Nanobody designs against a SprT-like domain-containing protein

The starting design was a 113-residue nanobody that rested all three CDR loops on a mostly helical surface of a SprT-like domain-containing protein from Oceanospirillales. Every structure and outcome described here was predicted by a structural model, and none was verified by experiment.

Starting nanobody: QVQLVESGGGLVQPGRSLRLSCAASGYTVRLYVQAWYRQAPGKQRELVASIFPLGRTKYADSVKGRFTISRDNGKNTVYLQMNSLKPEDTAVYYCNVLDLDYWGQGTQVTVSS

Target, possibly one domain of the protein: MEQDINRRIHQLIRKASHYYDIPFPPPVILMDLLGSDAGQALPGKNRLRFNPALYRQNPTHFVHHIVAHEVAHLIAAKVYGHRIKPHGKEWQAVMALFQVPPERCHSYDIRHAGRHHFIYGCDCPEREIPLTAIRHNRIQHGVKYHCRHCGSVLTFRFDARNPR

Co-folded model of the target and the binder:
């Protein structure tokens, strides 16, 4: 369970270390969050906390999006200092380095899993676009939707209720 | 929306200098890798110079010592100072922001006697 989270963290830290040319120590990882919060970064302690119940709901999306979101907080704070806005332009730049969209990770996995569970993609690396059953059914009947960022047609990846 | 607008190209004699500018909007230049690429007729586009968020720079061997990439964060602008220009530097020069994958339209540099 935690091996894929740990592997993702090390991958992201290695990418950031090369990009910024500074070392980032491996964080302490705790699987102790409860309730509706998927993850929490504590930059001052170099610590990440994750919600195991939410991880189990969609491990693939959690590892790619929630883990990157929290690692980006640690990276942004070390590079730019602790007085930056948590989801400001500095954090957004680290998310771009990780090729993870900053807007969509939070709203899909935590709040809307029961309504927006058909996961689509485009030509953007690692981008996931959650759609409702209504839009998913329209696509299955020939409707094409396009990514606003790269212009490619959205293609189905997986149902978040049945991860692979 | 991201826009990159190159300027400063032209026709110059060998040994002269040019300064290219890339005015960026829609993002903060300081936070991303900025690069200059060039493409000569019949050749593949090649990386010329890049500048990283913390100020590290990299150059192609063919321009090292002659070209300098810089930025002005207050003007949100990236520069390429090109000194001791050679006919081999003739190309269209493109500004690029790596992790956002946006490109300018290019500016022509022609070095000819």
């Amino acid at each position: 369970m935690e091996q894929d989270i740990n592997r993702r963290i090390h991958q992201l830290i290695r990418k950031a270390s090369h990009y910024y040319d500074i070392p980032f120590p491996p964080p302490v990882i705790l699987m102790d969050l409860l309730g509706s919060d998927a993850g929490q970064a504590l930059p001052g302690k170099n610590r990440l906390r994750f919600n195991p119940a939410l991880y189990r709901q969609n491990p693939t999306h959690f590892v790619h999006h929630i883990v990157a979101h929290e690692v980006a907080h640690l990276i942004a704070a070390k590079v730019y200092g602790h007085r930056i806005k948590p989801h400001g332009k500095e954090w957004q730049a680290v998310m771009a380095l990780f090729q993870v969209p900053p807007e969509r990770c939070h709203s899909y996995d935590i709040r809307h899993a029961g309504r927006h569970h058909f996961i689509y993609g485009c030509d953007c690396p690692e981008r996931e676009i959650p759609l409702t059953a209504i839009r998913h059914n329209r696509i299955q009947h020939g409707v094409k939707y396009h990514c606003r960022h790269c212009g490619s047609v959205l293609t189905f990846r997986f149902d978040a209720r049945n991860p692979r | 929306q991201v826009q990159l607008v190159e300027s400063g190209g032209g026709l110059v004699q060998p040994g002269r200098s040019l300064r290219l500018s890339c005015a960026a909007s829609g993002y903060t230049v300081r936070l991303y890798v900025q690069a200059w690429y060039r493409q000569a007729p019949g050749k593949q586009r090649e990386l010329v110079a890049s500048i990283f968020p913390l100020g590290r720079t990299k150059y192609a061997d063919s321009v090292k010592g002659r070209f300098t990439i810089s930025r002005d964060n207050g003007k949100n602008t990236v520069y390429l100072q090109m000194n001791s220009l050679k006919p081999e530097d003739t190309a269209v020069y493109y500004c690029n922001v790596l992790d956002l994958d946006y490109w300018g339209q290019g500016t022509q540099v022609t070095v000819s006697s």

Numbering is sequential along each chain, with no antibody scheme. In CDR1, L31 lay against target Y80, K89 and E90, Y32 met target A93, and the V33 backbone hydrogen-bonded to target Y19. Binder R30 sat near the like charge of target K89. In CDR2, P53 and L54 covered target Y19, Y20 and V79, while R56 formed a salt bridge with target D21. In CDR3, D99 hydrogen-bonded to target Y19 and touched target A96. This design was the first lead, and all substitutions were in the binder.

T28->K + L54->H underperformed the starting design in silico. The lysine lost threonine's marginal contact with target K89, perhaps through charge repulsion. The histidine lay against target I22, away from the Y20 and V79 surface that leucine had covered, and binder D99 lost its hydrogen bond.

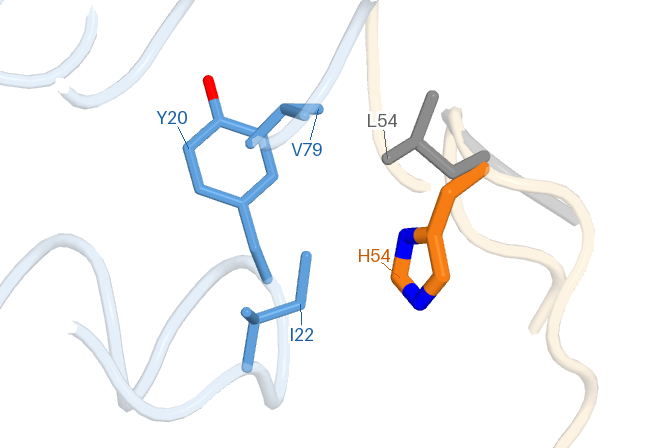
L54->H near target Y20, I22 and V79, with the old binder laid onto the new pose, the old side chain gray, the new one orange and target residues blue. In every panel, a dashed line is a polar contact in that particular model; the discussion ignores those that don't recur across predictions.

L31->F + F52->N was predicted to weaken binding relative to the current lead. F31 kept leucine's neighbours and added a backbone hydrogen bond to target Y80, while N52 bonded to the backbone of target Y20. However, binder R56 lost its salt bridge to target D21, which may have outweighed those gains.

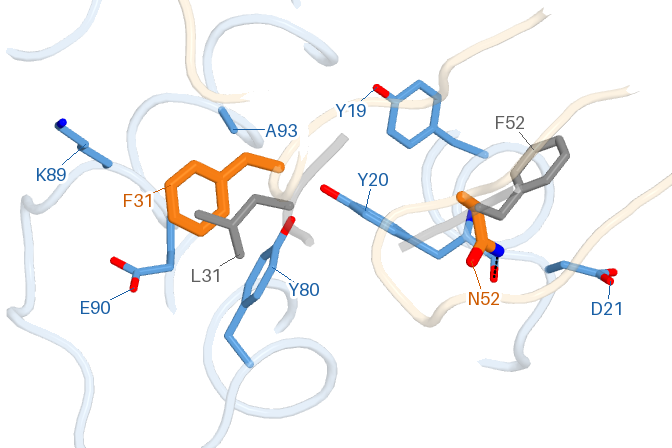
L31->F + F52->N among target Y19, Y20, D21, Y80, K89 and E90.

With L31->E + D99->Y, predicted binding was much weaker. The model could not place this nanobody reliably, leaving no new contacts to interpret. Plausibly, a carboxylate was a poor replacement for leucine against the ring of target Y80, or tyrosine was too bulky beside target Y19 and A96.

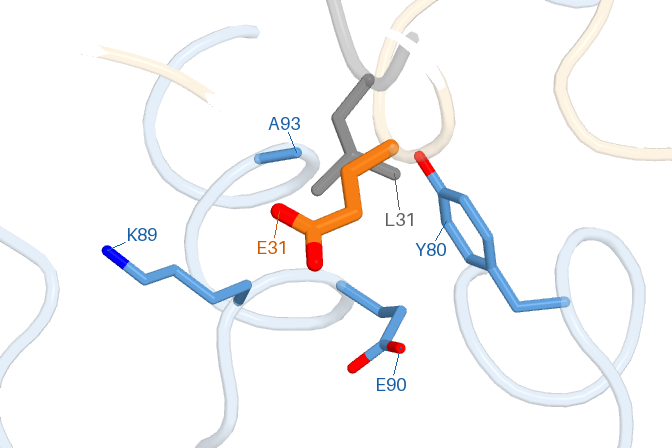
L31->E beside target Y80, K89, E90 and A93.

L31->I + V33->F + L54->W + R56->L heavily underperformed the current lead in silico, and its placement was uncertain. It removed the positive charge that had paired with target D21 and enlarged the side chains facing target Y19 and Y20. Either could have hurt, but the effects could not be separated.

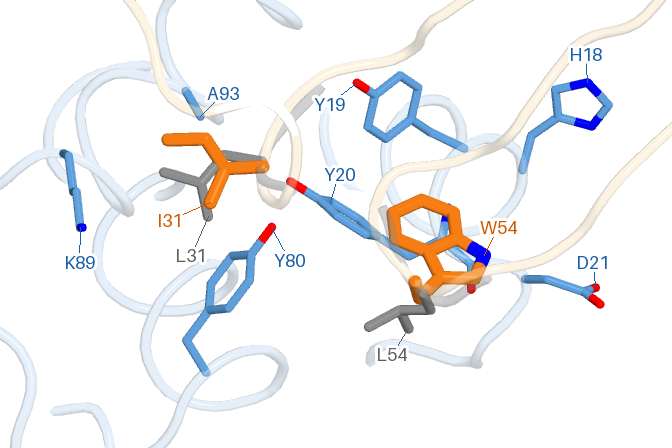
L31->I and L54->W, laid onto the earlier design's pose, near target Y19, Y20, Y80 and K89.

P53->F + L54->F was predicted to weaken binding greatly. Proline and leucine had fitted against target Y19, Y20 and V79. Two phenyl rings may have needed more room than that patch offered, although no dependable pose emerged to show it.

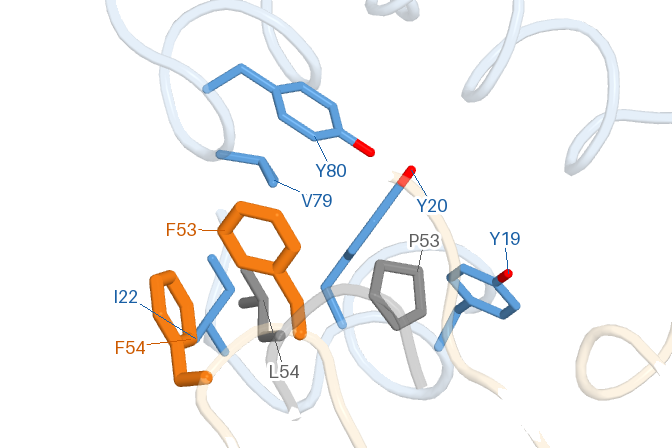
P53->F + L54->F facing target Y19, Y20, I22, V79 and Y80.

The design carrying Y32->F + F52->Y + P53->F + L54->V underperformed by a wide margin in silico and had no settled orientation. Like the preceding design, it put phenylalanine where proline had met target Y19 and Y20, again suggesting crowding without isolating it.

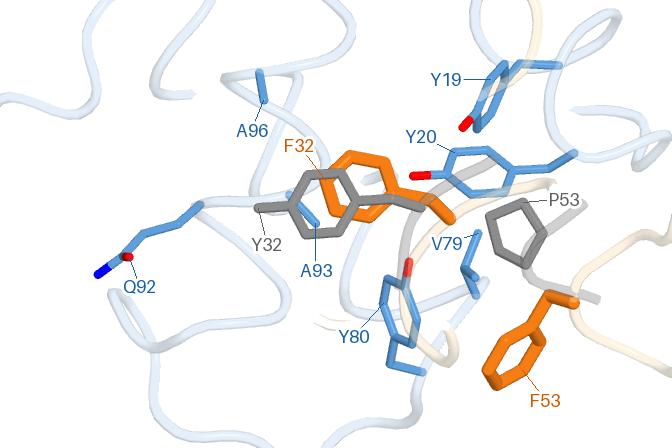
P53->F and Y32->F with target Y19, Y20, Y80, A93 and A96.

For F52->Y + L54->I, the model predicted far weaker binding. Y52 reached target Y20 and D21, and I54 moved to target I22. Despite new salt bridges elsewhere, target Y19 lost its packing with binder P53 and its hydrogen bond with binder D99. Even these conservative substitutions seemed able to shift the interface.

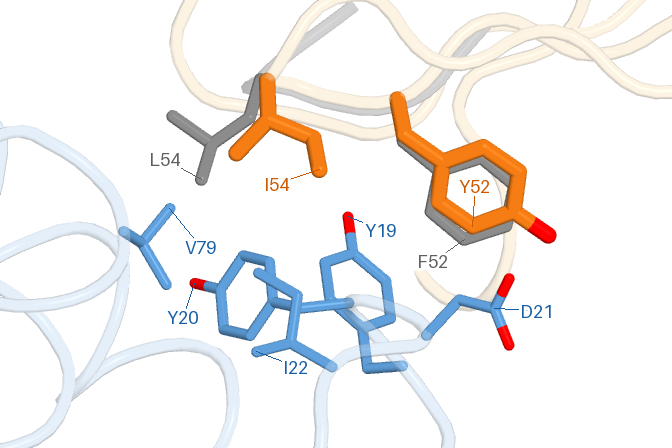
F52->Y + L54->I near target Y19, Y20, D21 and I22, with the old binder laid onto the new pose.

T28->E + V33->T + P53->V + D99->A outperformed the starting design in silico and became the current lead. E28 formed a salt bridge with target K89, and binder R30 paired with target E90, giving complementary charges side by side. T33 added a hydrogen bond to the backbone of target Y19. V53 nestled against target Y20, V79 and Y80, while A99 traded a hydrogen bond for nonpolar contact with target Y19 and L97. The gain belonged to the set as a whole.

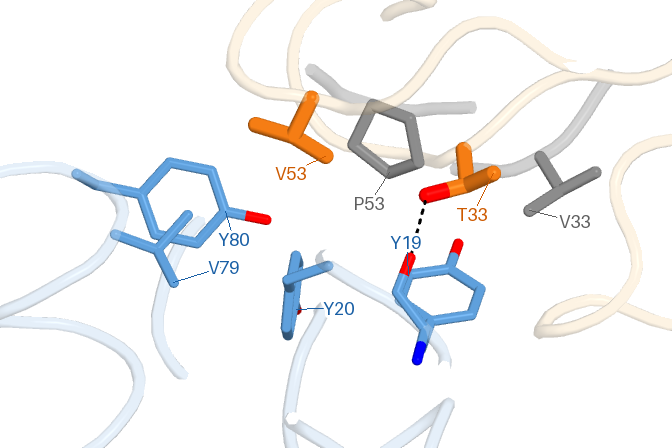
P53->V and V33->T against target Y19, Y20, V79 and Y80.

Adding Y32->F + F52->L was predicted to strengthen binding, and both were carried forward. Without the hydroxyl, F32 touched target A96 as well as A93, a nonpolar surface that plausibly suited it. L52 kept only target D21, where phenylalanine had also met Y19 and Y20. Other contacts disappeared too, including the added hydrogen bond of binder T33, so the contacts explained the gain only partly.

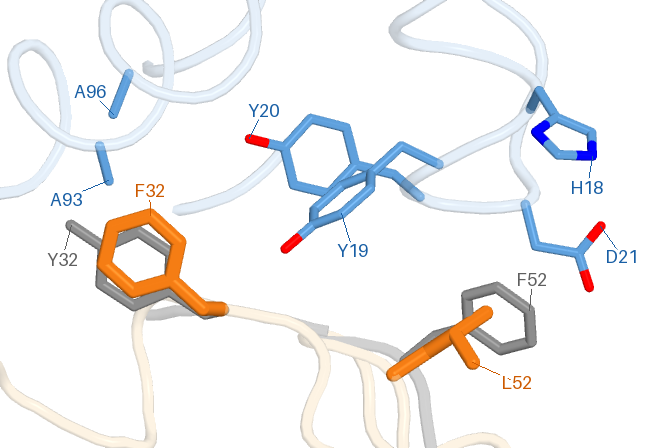
F52->L + Y32->F near target Y19, Y20, D21, A93 and A96.

L31->Q + V53->M + K58->R + L100->I greatly underperformed the current lead in silico and yielded no trustworthy pose. Binder K58 and L100 had only grazed the target. The likelier causes were a polar residue at 31 and a longer one at 53, where both predecessors had leaned on target Y80.

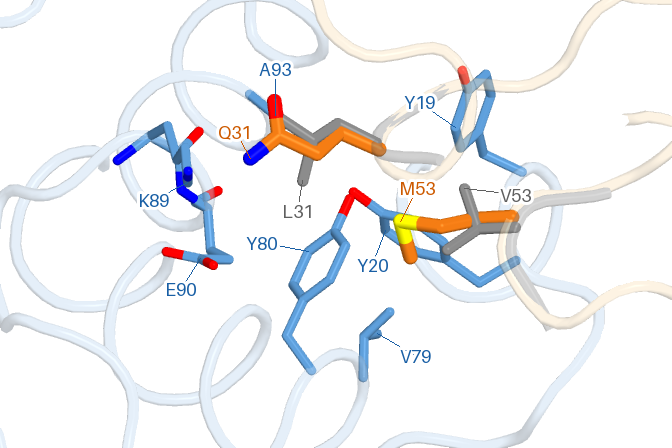
V53->M and L31->Q, laid onto the earlier design's pose, near target Y20, Y80, K89 and E90.

L31->H + V53->Y was predicted to weaken binding sharply. The model could not settle on a placement, but replacing both aliphatic side chains at target Y80 with more polar rings probably disrupted their fit.

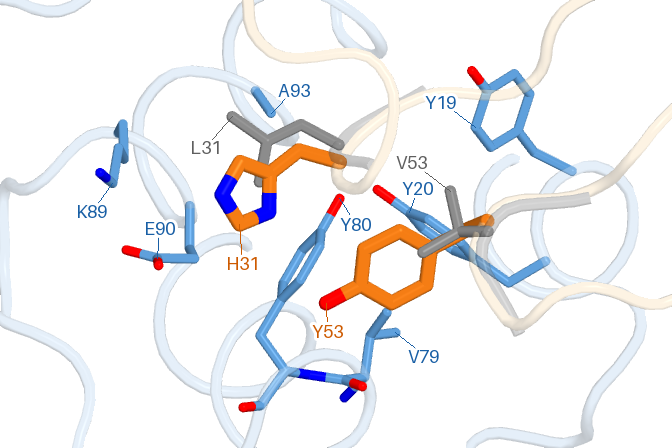
V53->Y + L31->H, laid onto the earlier design's pose, beside target Y20, V79, Y80 and K89.

With E28->D + T33->F + L54->W + R56->Y, the design underperformed severely in silico, and its contacts were unresolved. It shortened the acid reaching target K89 and removed the charge facing target D21. It also put large rings at target Y19 and I22, the latter now the partner of binder L54. Any of these could have contributed.

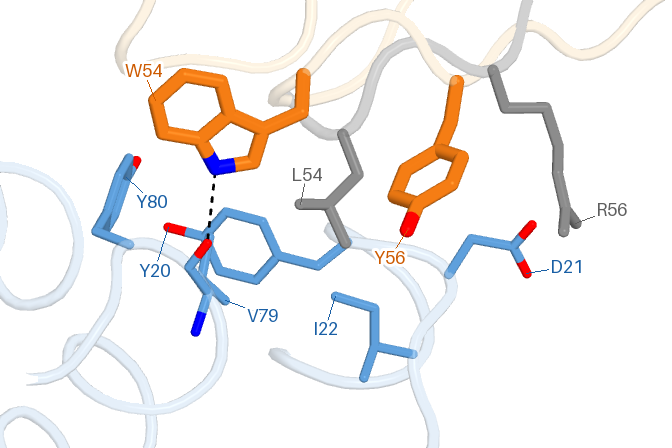
L54->W and R56->Y near target Y20, D21, I22 and V79.

E28->D + L31->Y + F32->Y + V53->P gave much weaker predicted binding than the current lead. The shorter D28 lost the salt bridge to target K89, and binder R30 lost its own to target E90. Y31 lacked the backbone hydrogen bond to target Y80, while the reversions at 32 and 53 gave up target A96 and Y80, respectively. The losses probably added up.

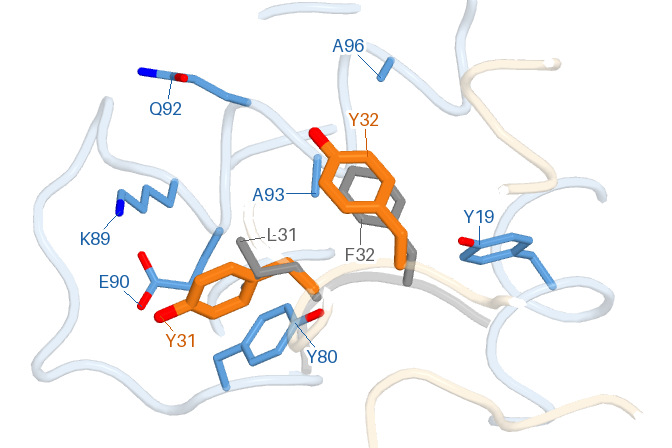
L31->Y and F32->Y beside target Y80, K89, E90, A93 and A96.

L31->E + T33->I strongly underperformed in silico, with no reliable pose. Glutamate would have brought a negative charge near target E90 in place of leucine's nonpolar packing. Isoleucine added bulk and removed a hydroxyl beside target Y19, which may also have mattered.

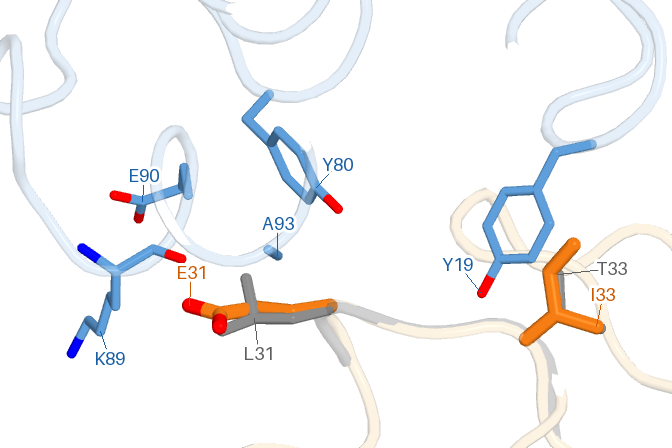
L31->E + T33->I, laid onto the earlier design's pose, near target Y19, Y80, K89 and E90.

T33->N + Q34->H was predicted to strengthen binding and became the current lead. N33 kept the main-chain hydrogen bond to target Y19 and restored a bond to that residue's backbone. Binder A99 regained target L97, while binder F32 lost target A96. Position 34 made no lasting target contact before or after, so asparagine's amide was the likelier cause, though an indirect effect of histidine remained possible.

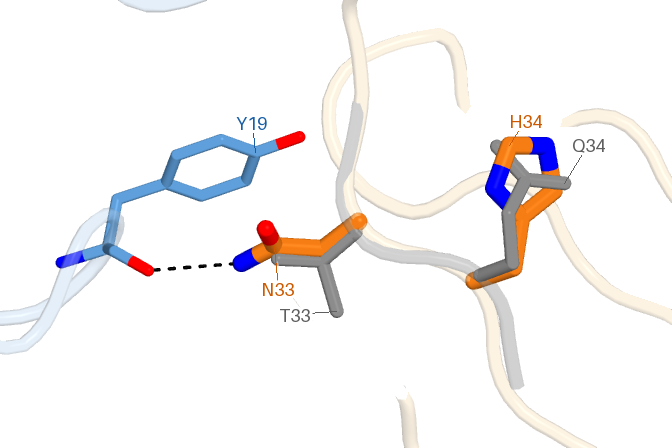
T33->N + Q34->H beside target Y19, with the old binder laid onto the new pose.

That design was the best overall and far outperformed the start in silico. It carried T28->E + Y32->F + V33->N + Q34->H + F52->L + P53->V + D99->A.

Final nanobody: QVQLVESGGGLVQPGRSLRLSCAASGYEVRLFNHAWYRQAPGKQRELVASILVLGRTKYADSVKGRFTISRDNGKNTVYLQMNSLKPEDTAVYYCNVLALDYWGQGTQVTVSS

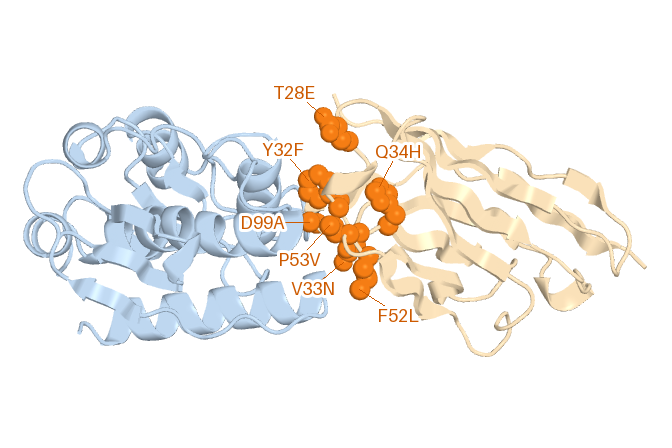
The final complex, with the target pale blue, the binder pale orange and side chains that differ from the start as orange spheres.

The predictions favored compact nonpolar side chains around target Y19, Y20 and Y80, flanked by matched charges. Binder L31 and V53 shared target Y80, and L54 met target I22. Binder F32 and A99 covered target A93 and L97, and a small hydrogen-bonding residue at binder 33, asparagine in the best design, suited target Y19. The favored charges were binder E28, R30 and R56, opposite target K89, E90 and D21, respectively.

The predictions disfavored designs that replaced binder L31, L54 or R56, put lysine or aspartate at 28, asparagine or tyrosine at 52, or bulky side chains at 33, 53 or 99. Because every design combined substitutions, these preferences were inferred from patterns across designs and were not established one position at a time.